# A nanobody against a bacterial DUF4365 domain-containing protein

Target, a bacterial DUF4365 domain-containing protein: MAQRHLISIDAKFKKPSKQIDKKYSSDYDFYIENNKKIIKVEIKASRAINTKIRGGLETKALSFDSGEPYWMNFQQIKLGIANVFIFVGVWVDKIIYWVLTNKEVKQCPIRSHQHRGGIEYQIGITGKNISDFQKFLVEPAELVEIIKSKIK

Starting nanobody, numbered sequentially along the chain: QVQLVETGGGLVQPGGSLRLSCTASGYTFNIYAMNWVRQAPGKGLEWLSGINLLTNKKYYVDSVKGRFTISRDNAKNTLYLQMNSLQPDDTAVYFCARSKKPGDLGEMAYWGQGTQVTVSS

The two are predicted to dock like this:
Amino acid sequence: MAQRHLISIDAKFKKPSKQIDKKYSSDYDFYIENNKKIIKVEIKASRAINTKIRGGLETKALSFDSGEPYWMNFQQIKLGIANVFIFVGVWVDKIIYWVLTNKEVKQCPIRSHQHRGGIEYQIGITGKNISDFQKFLVEPAELVEIIKSKIK
Amino acid sequence: QVQLVETGGGLVQPGGSLRLSCTASGYTFNIYAMNWVRQAPGKGLEWLSGINLLTNKKYYVDSVKGRFTISRDNAKNTLYLQMNSLQPDDTAVYFCARSKKPGDLGEMAYWGQGTQVTVSS
Repeated sequence: MAQRHLISIDAKFKKPSKQIDKKYSSDYDFYIENNKKIIKVEIKASRAINTKIRGGLETKALSFDSGEPYWMNFQQIKLGIANVFIFVGVWVDKIIYWVLTNKEVKQCPIRSHQHRGGIEYQIGITGKNISDFQKFLVEPAELVEIIKSKIK
Repeated sequence: QVQLVETGGGLVQPGGSLRLSCTASGYTFNIYAMNWVRQAPGKGLEWLSGINLLTNKKYYVDSVKGRFTISRDNAKNTLYLQMNSLQPDDTAVYFCARSKKPGDLGEMAYWGQGTQVTVSS
């Protein structure tokens, strides 16, 4: 679960409630305080899975440097509430983090999908397109400061 | 704290070979671009080679293509430059450098202290 992971990285990621945001709904996971404003953060995580082999997720797990084809699928992306998204890619030996604003997500090659409660989007990352997302990679220790710089 | 430490320099005869190493710490090694740059005595900085560590795409200035090979070992957080057919005009201090941001080869923000390579007849 990526949410507990972020709290362990930086305590500035805070859980929202209606006391903090009277319009709060479950459409974002955390907030960050910045100059009397809140930045609404949504988190999505995906394991990198090997696309050449059959089996369950543990059988399809792979290391970052294996050279094998992989797929990560970040689902249920809703652009209306969160200001920023953290995408977390998980290999057996590495975790990497992307930070995208809602505008930056909309500029990616994304798929829209009608779902109960509105439109949701998906982002698939593979070895073939990971270079398109490299500019959004962020060190975990810099997550809060990078988010603040993007949401001025 | 980002640290880059070059090793493997030394004195070599013309036609010889050396392999330089750049050991990195303080950051996630394989999501950045890294470069080799040299500075000959009394001269400016000369970019030689770069690698996108995420994609393994490699780049060389024309003057070193075929003689120099950039590579890496992600498990050791180490960047390499294999230099073959060395000539006296390859004499320089060699630096490794990391991009300021992941995937940006053009902005080198973190540098090692360099290692001396001397090619003398």

All structures and shifts in binding described here come from computational prediction, not measurement.

## CDR1 and its neighbours

The first mutant is N30G+A33F+L53G. Binder Asn30 rests against target Phe64 and Lys94 and hydrogen-bonds to the lysine, while Ala33 and Leu53 make no lasting contact. When these changes are applied, contact with the target should strengthen, and this becomes the working design.

The pose shifts: Phe33 meets target Gln134, and both glycines graze Phe64. Binder Thr28 and Phe29 reach target Lys94 and Ile31 reaches Phe64, while Pro102 leaves target Leu137. Smaller side chains may let the loops settle differently, but no single change can be credited.

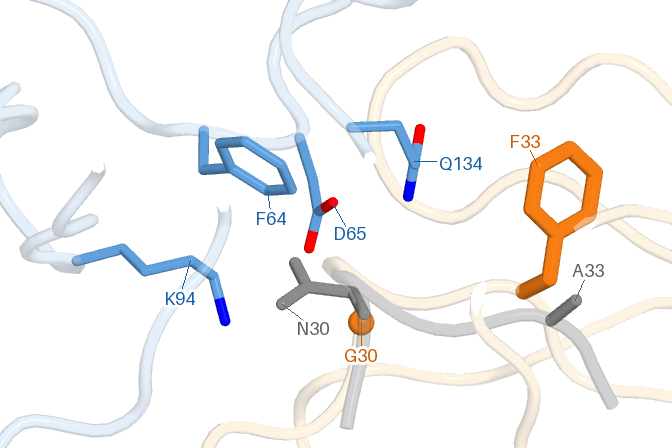
N30G+A33F near target Phe64, Asp65, Lys94 and Gln134, with old side chains gray, new ones orange and target residues blue. Throughout, dashed lines are the polar contacts of just the one model drawn; the text follows the consensus of the predictions, so the two can differ.

G30I+M108L replaces Gly30, which grazes target Phe64, and CDR3's Met108, which has no stable contact. If the binder takes on both, its engagement will likely be impaired, so they are dropped. Ile30 lies against target Phe64, Lys94 and Ile96, and Ile31 gains target Glu139, but the contacts just acquired by binder Thr28, Phe29 and Ile31 disappear. Either that rearrangement or Leu108 could be responsible.

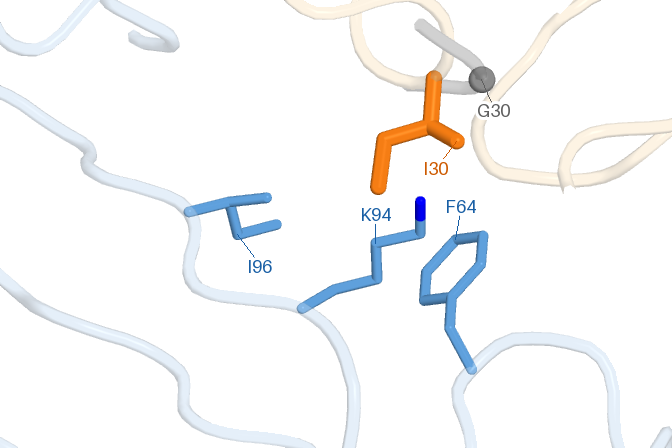
G30I beside target Phe64, Lys94 and Ile96.

## CDR3 and CDR2

L105K alters a CDR3 leucine with no regular partner on the target. Introduced into this binder, it has essentially no predicted effect on binding, and the working design stays. Lys105 finds no partner either, which may explain the tolerance, although binder Ile31 loses its backbone hydrogen bond to target Gln134.

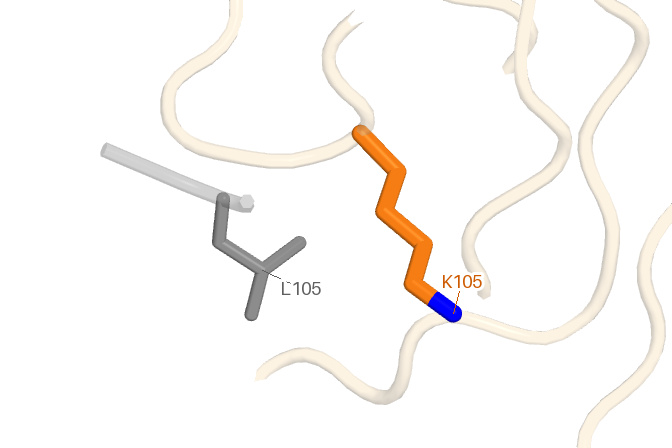
L105K, with the old binder laid onto the new pose and no target residue close enough to draw.

L54T changes a CDR2 leucine nestled against target Ile130, Gln134 and Leu137. When it is applied, contact should weaken sharply, so Leu54 stays. The mutant cannot be placed reliably. Threonine is shorter and more polar, and probably covers this largely hydrophobic patch poorly.

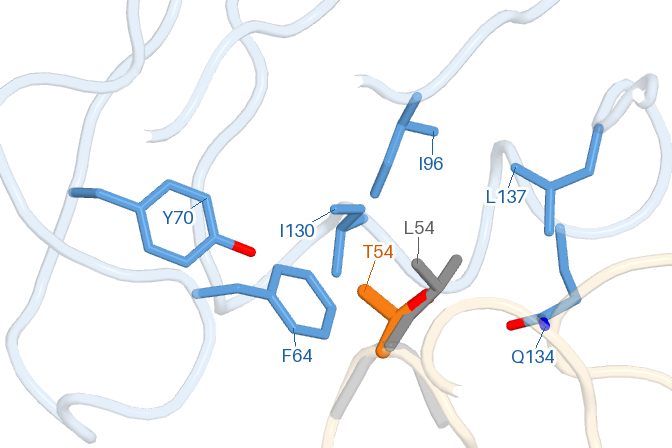
L54T laid onto the earlier pose, near target Phe64, Ile130, Gln134 and Leu137.

## CDR1 around target Leu137 and Glu139

Y27W+I31V alters Tyr27, which leans on target Glu139, and Ile31, which touches target Phe64, Lys94, Ile96 and Leu137 and has a backbone hydrogen bond to Gln134. With this pair, engagement will likely be severely impaired, and it is set aside. No dependable pose emerges. Valine may underfill the hydrophobic site, or tryptophan may crowd the loop.

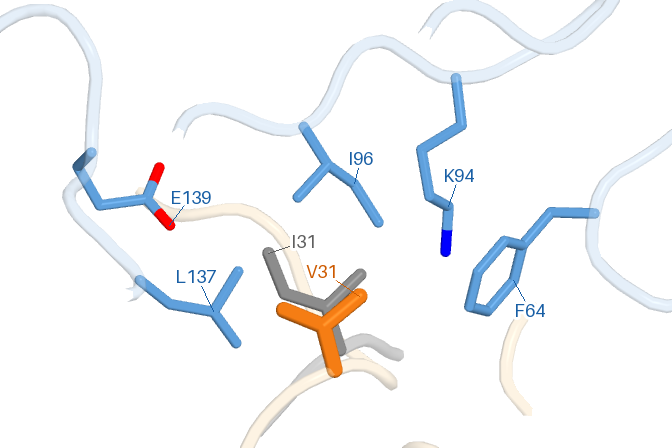
I31V among target Phe64, Lys94, Ile96, Leu137 and Glu139.

Y32H replaces a tyrosine that touches target Leu137 and Glu139 and hydrogen-bonds to the latter. In this binder, it is predicted to impair binding and is not kept. Histidine retains the same partners and the hydrogen bond, so the contacts do not explain the loss.

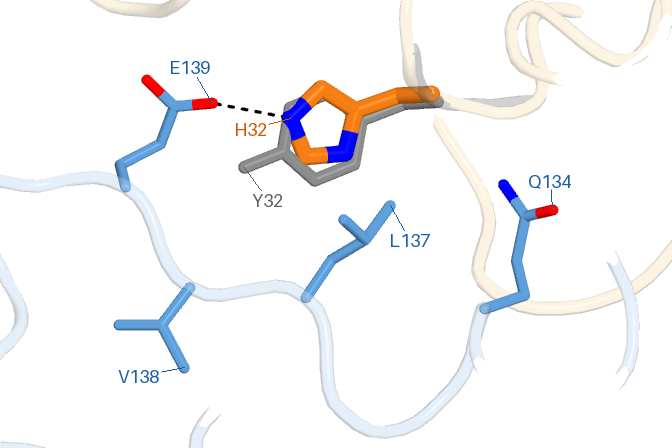
Y32H beside target Gln134, Leu137, Val138 and Glu139.

Y27R exchanges the ring resting on target Glu139 for a positive side chain. Once it is applied, contact should weaken greatly, so Tyr27 remains. The binder's placement becomes uncertain. Although arginine could pair with glutamate, the tyrosine's shape may matter more, perhaps by supporting CDR1.

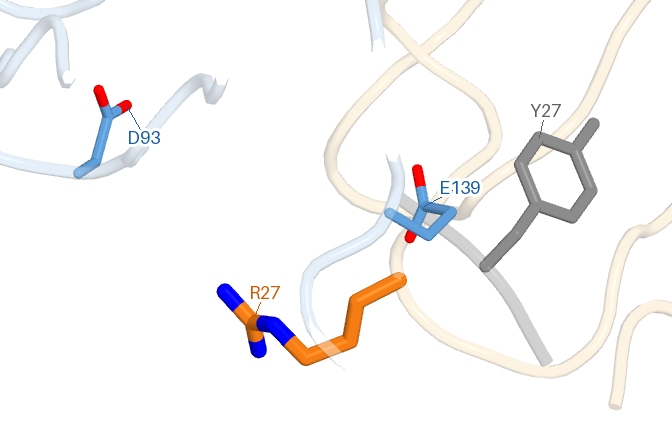
Y27R laid onto the earlier pose, near target Asp93 and Glu139.

F29Q+I31L+Y32I involves Phe29, with its backbone hydrogen bond to target Lys94, Ile31 in its hydrophobic site, and Tyr32 on target Leu137 and Glu139. If the binder adopts all three, engagement will likely suffer badly, and none is retained. There is no trustworthy pose to inspect. Isoleucine cannot supply tyrosine's side-chain hydrogen bond, but the other changes could also distort the loop.

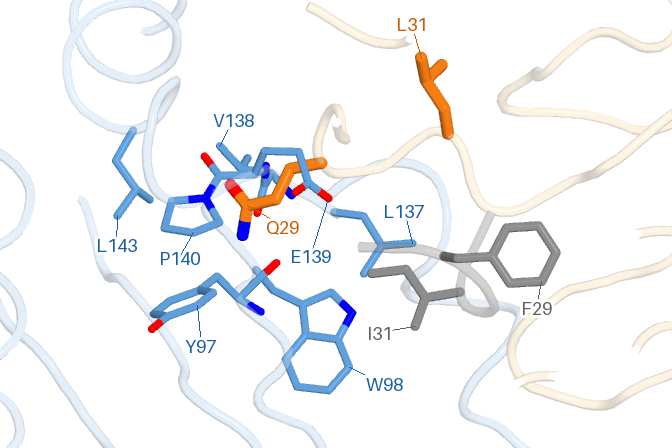
F29Q+I31L laid onto the earlier pose, near target Trp98, Leu137, Glu139 and Pro140.

I31L+Y32K+K100Y changes the two CDR1 residues that share target Leu137, plus CDR3's Lys100, which brushes target Gln134. Together they greatly impair modelled binding and are discarded. No clear pose forms. The loss plausibly reflects a need for the shapes of Ile31 and Tyr32, though neither is isolated here.

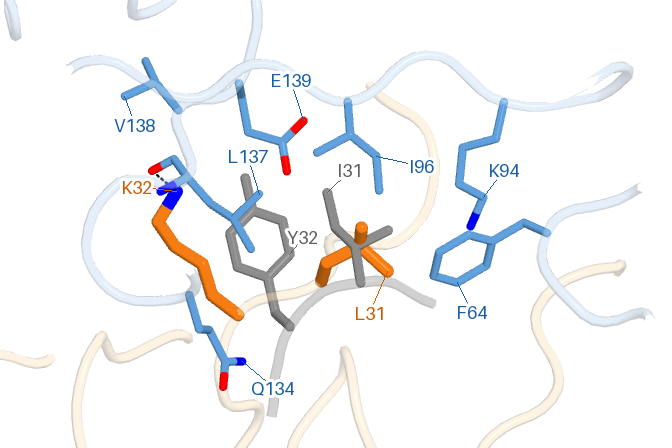
I31L+Y32K near target Phe64, Ile96, Gln134, Leu137 and Glu139.

T28E+Y32E replaces two residues that hydrogen-bond to target Glu139; Thr28 also touches target Lys94. When both are applied, contact should weaken drastically, and the working design stands. The pose is unresolved, but repulsion between the new carboxylates and Glu139 is a likely cause.

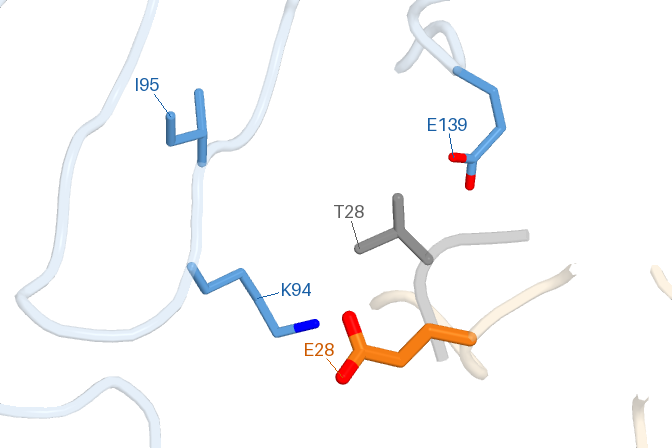
T28E near target Lys94, Ile95 and Glu139.

## CDR3 beside target Gln134

K100I removes the charge from a residue that only skims target Gln134. If the binder takes it on, engagement will likely be preserved, and without a gain it is not carried forward. Ile100 settles against target Lys135, apparently too peripheral a contact to matter.

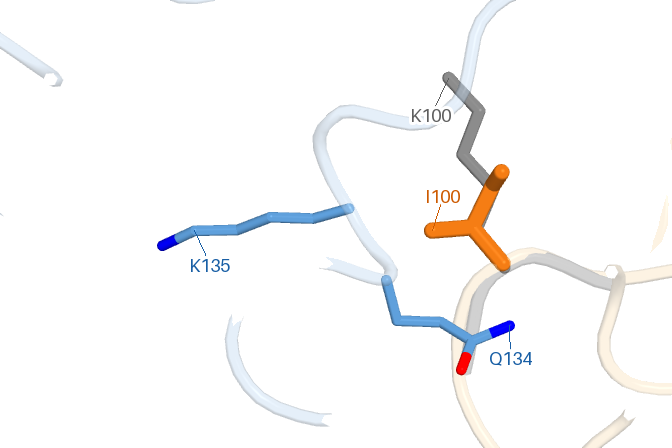
K100I beside target Gln134 and Lys135.

## CDR1 facing target Phe64

F29Y+G30Y+I31V spans Phe29, bonded through the backbone to target Lys94, Gly30 at the edge of Phe64, and Ile31 in its hydrophobic site. In this binder, the set is expected to impair binding severely and is dropped. No convincing pose results. Added aromatic bulk may be to blame, or the valine, which also appears in Y27W+I31V.

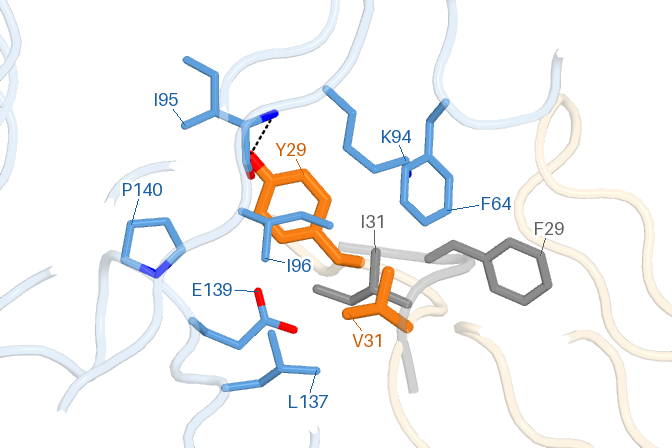
F29Y+I31V near target Phe64, Lys94, Ile96, Leu137 and Glu139.

G30R puts a long, charged side chain where glycine lightly meets target Phe64. When it is applied, contact should weaken steeply, so it is not adopted. The mutant has no well-defined placement. Arginine probably suits neither the hydrophobic surface nor the positive charge of nearby target Lys94.

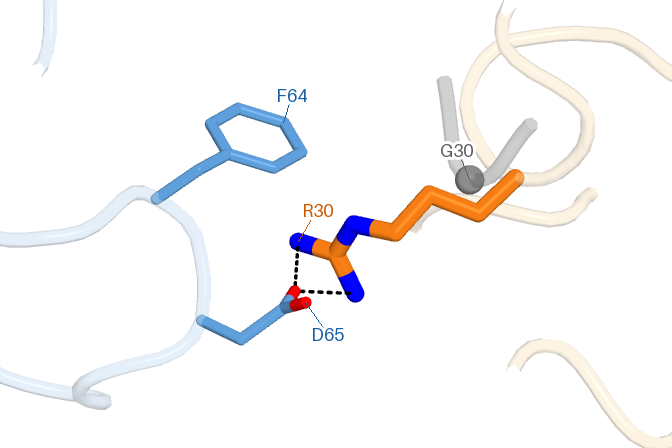
G30R beside target Phe64 and Asp65.

## CDR3 and CDR2 along target Ile130 to Leu137

S99P+L105K changes two CDR3 residues that lack persistent target contacts. If the binder takes on the pair, engagement will likely be enhanced, and this becomes the working design.

Neither new residue engages the target, but binder Pro102 regains target Leu137 and forms a backbone hydrogen bond to Gln134. Binder Thr28 and Phe29 release target Lys94, and Ile31 releases Phe64. Because L105K alone is neutral, Pro99 probably drives the gain by restricting the loop's shape, though it may need Lys105.

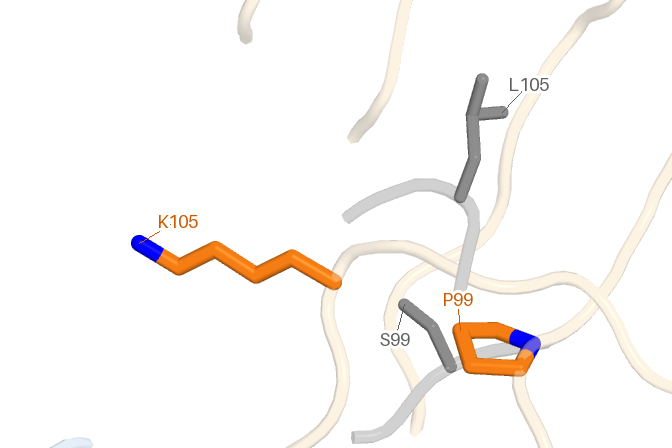
S99P+L105K, with no target residue close enough to draw.

L54R+P102V+G103A alters Leu54 on target Ile130, Gln134 and Leu137, Pro102 on the latter two, and Gly103, which skims Gln134 and Lys135. The combination greatly impairs predicted binding and is set aside. No reliable pose remains. A charge on the hydrophobic patch could explain this, as could a reshaped CDR3.

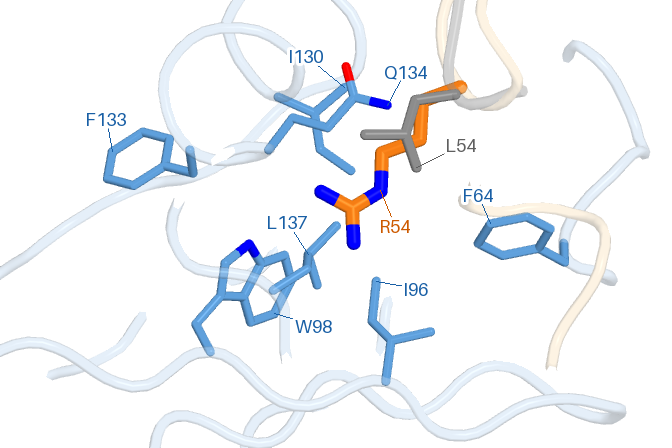
L54R laid onto the earlier pose, near target Phe64, Ile130, Phe133, Gln134 and Leu137.

L54D changes only the leucine covering target Ile130, Gln134 and Leu137. With it, contact should weaken sharply, and Leu54 again stays. The binder cannot be positioned with any certainty. Burying a carboxylate is costly, and all three replacements tried here are consistent with a need for hydrophobic bulk.

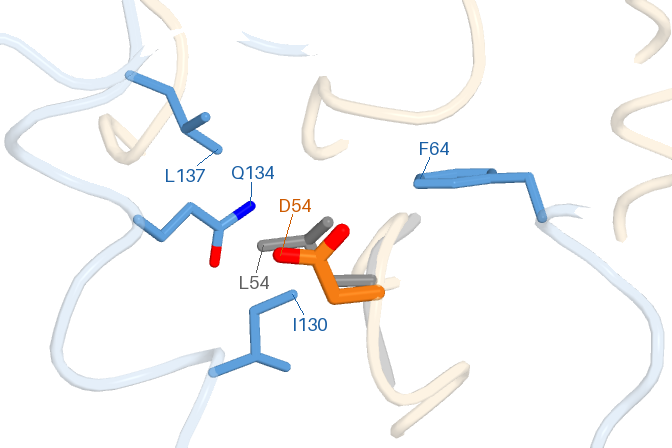
L54D laid onto the earlier pose, near target Phe64, Ile130, Gln134 and Leu137.

## Binder position 30

G30I, now on its own, replaces the glycine that brushes target Phe64. If the binder takes it on, engagement will likely be enhanced, and the change is kept. Ile30 fits against target Phe64, Lys94 and Ile96. Binder Pro102 trades its hydrogen bond to target Gln134 for packing, and framework Asn74 no longer rests on target Asp65.

Added hydrophobic contact probably explains the gain. The contrast with G30I+M108L may lie in Leu108 or in the background, since this working design already lacks the CDR1 contacts that mutant lost.

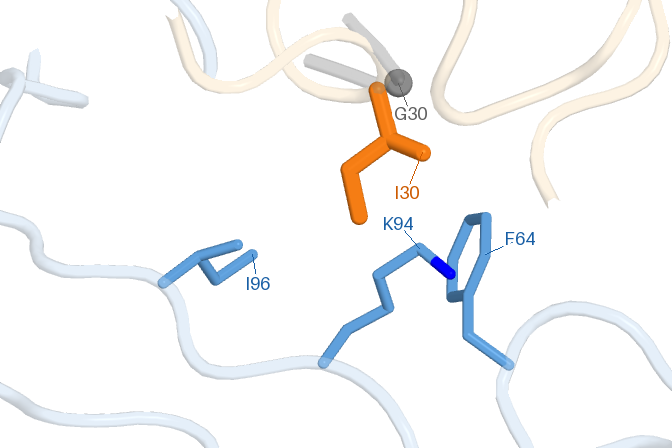
G30I beside target Phe64, Lys94 and Ile96.

## The whole interface

The best design carries N30I+A33F+L53G+S99P+L105K. It is predicted to bind far better than the starting nanobody, with a confidently modelled interface.

Its sequence: QVQLVETGGGLVQPGGSLRLSCTASGYTFIIYFMNWVRQAPGKGLEWLSGINGLTNKKYYVDSVKGRFTISRDNAKNTLYLQMNSLQPDDTAVYFCARPKKPGDKGEMAYWGQGTQVTVSS

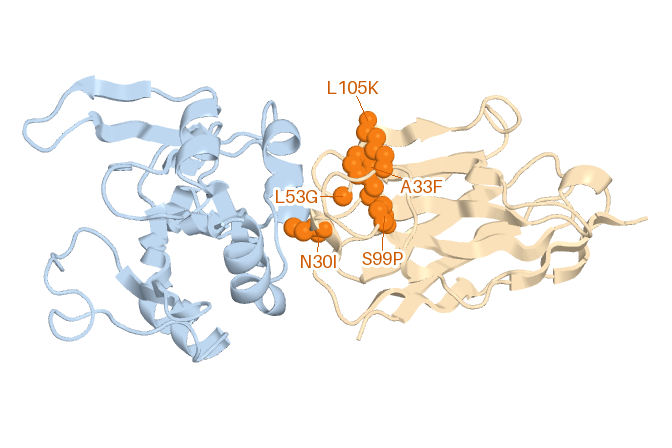
The final complex, with the target pale blue, the binder pale orange and side chains that differ from the start as orange spheres.

The predictions favor aliphatic side chains on the target's hydrophobic surface: binder Ile30 against Phe64, Lys94 and Ile96, Ile31 against Ile96 and Leu137, and Leu54 against Ile130 and Gln134. The case for Ile31 is less direct, because it changes only alongside other residues.

Hydrogen bonds surround this core. Binder Thr28 and Tyr32 hold target Glu139, binder Asn52 and Ile31 bond to target Gln134, and framework Ala75 has a backbone bond to target Asp65. Tyrosine is preferred at binder positions 27 and 32. In CDR3, Pro102 covers target Gln134 and Leu137, probably helped by Pro99, while positions 100 and 105 each tolerate the single change tried.

The predictions disfavor polar or charged residues at binder position 54, arginine at 27 or 30, acidic residues facing target Glu139, and combined CDR1 changes that replace Ile31 or Tyr32.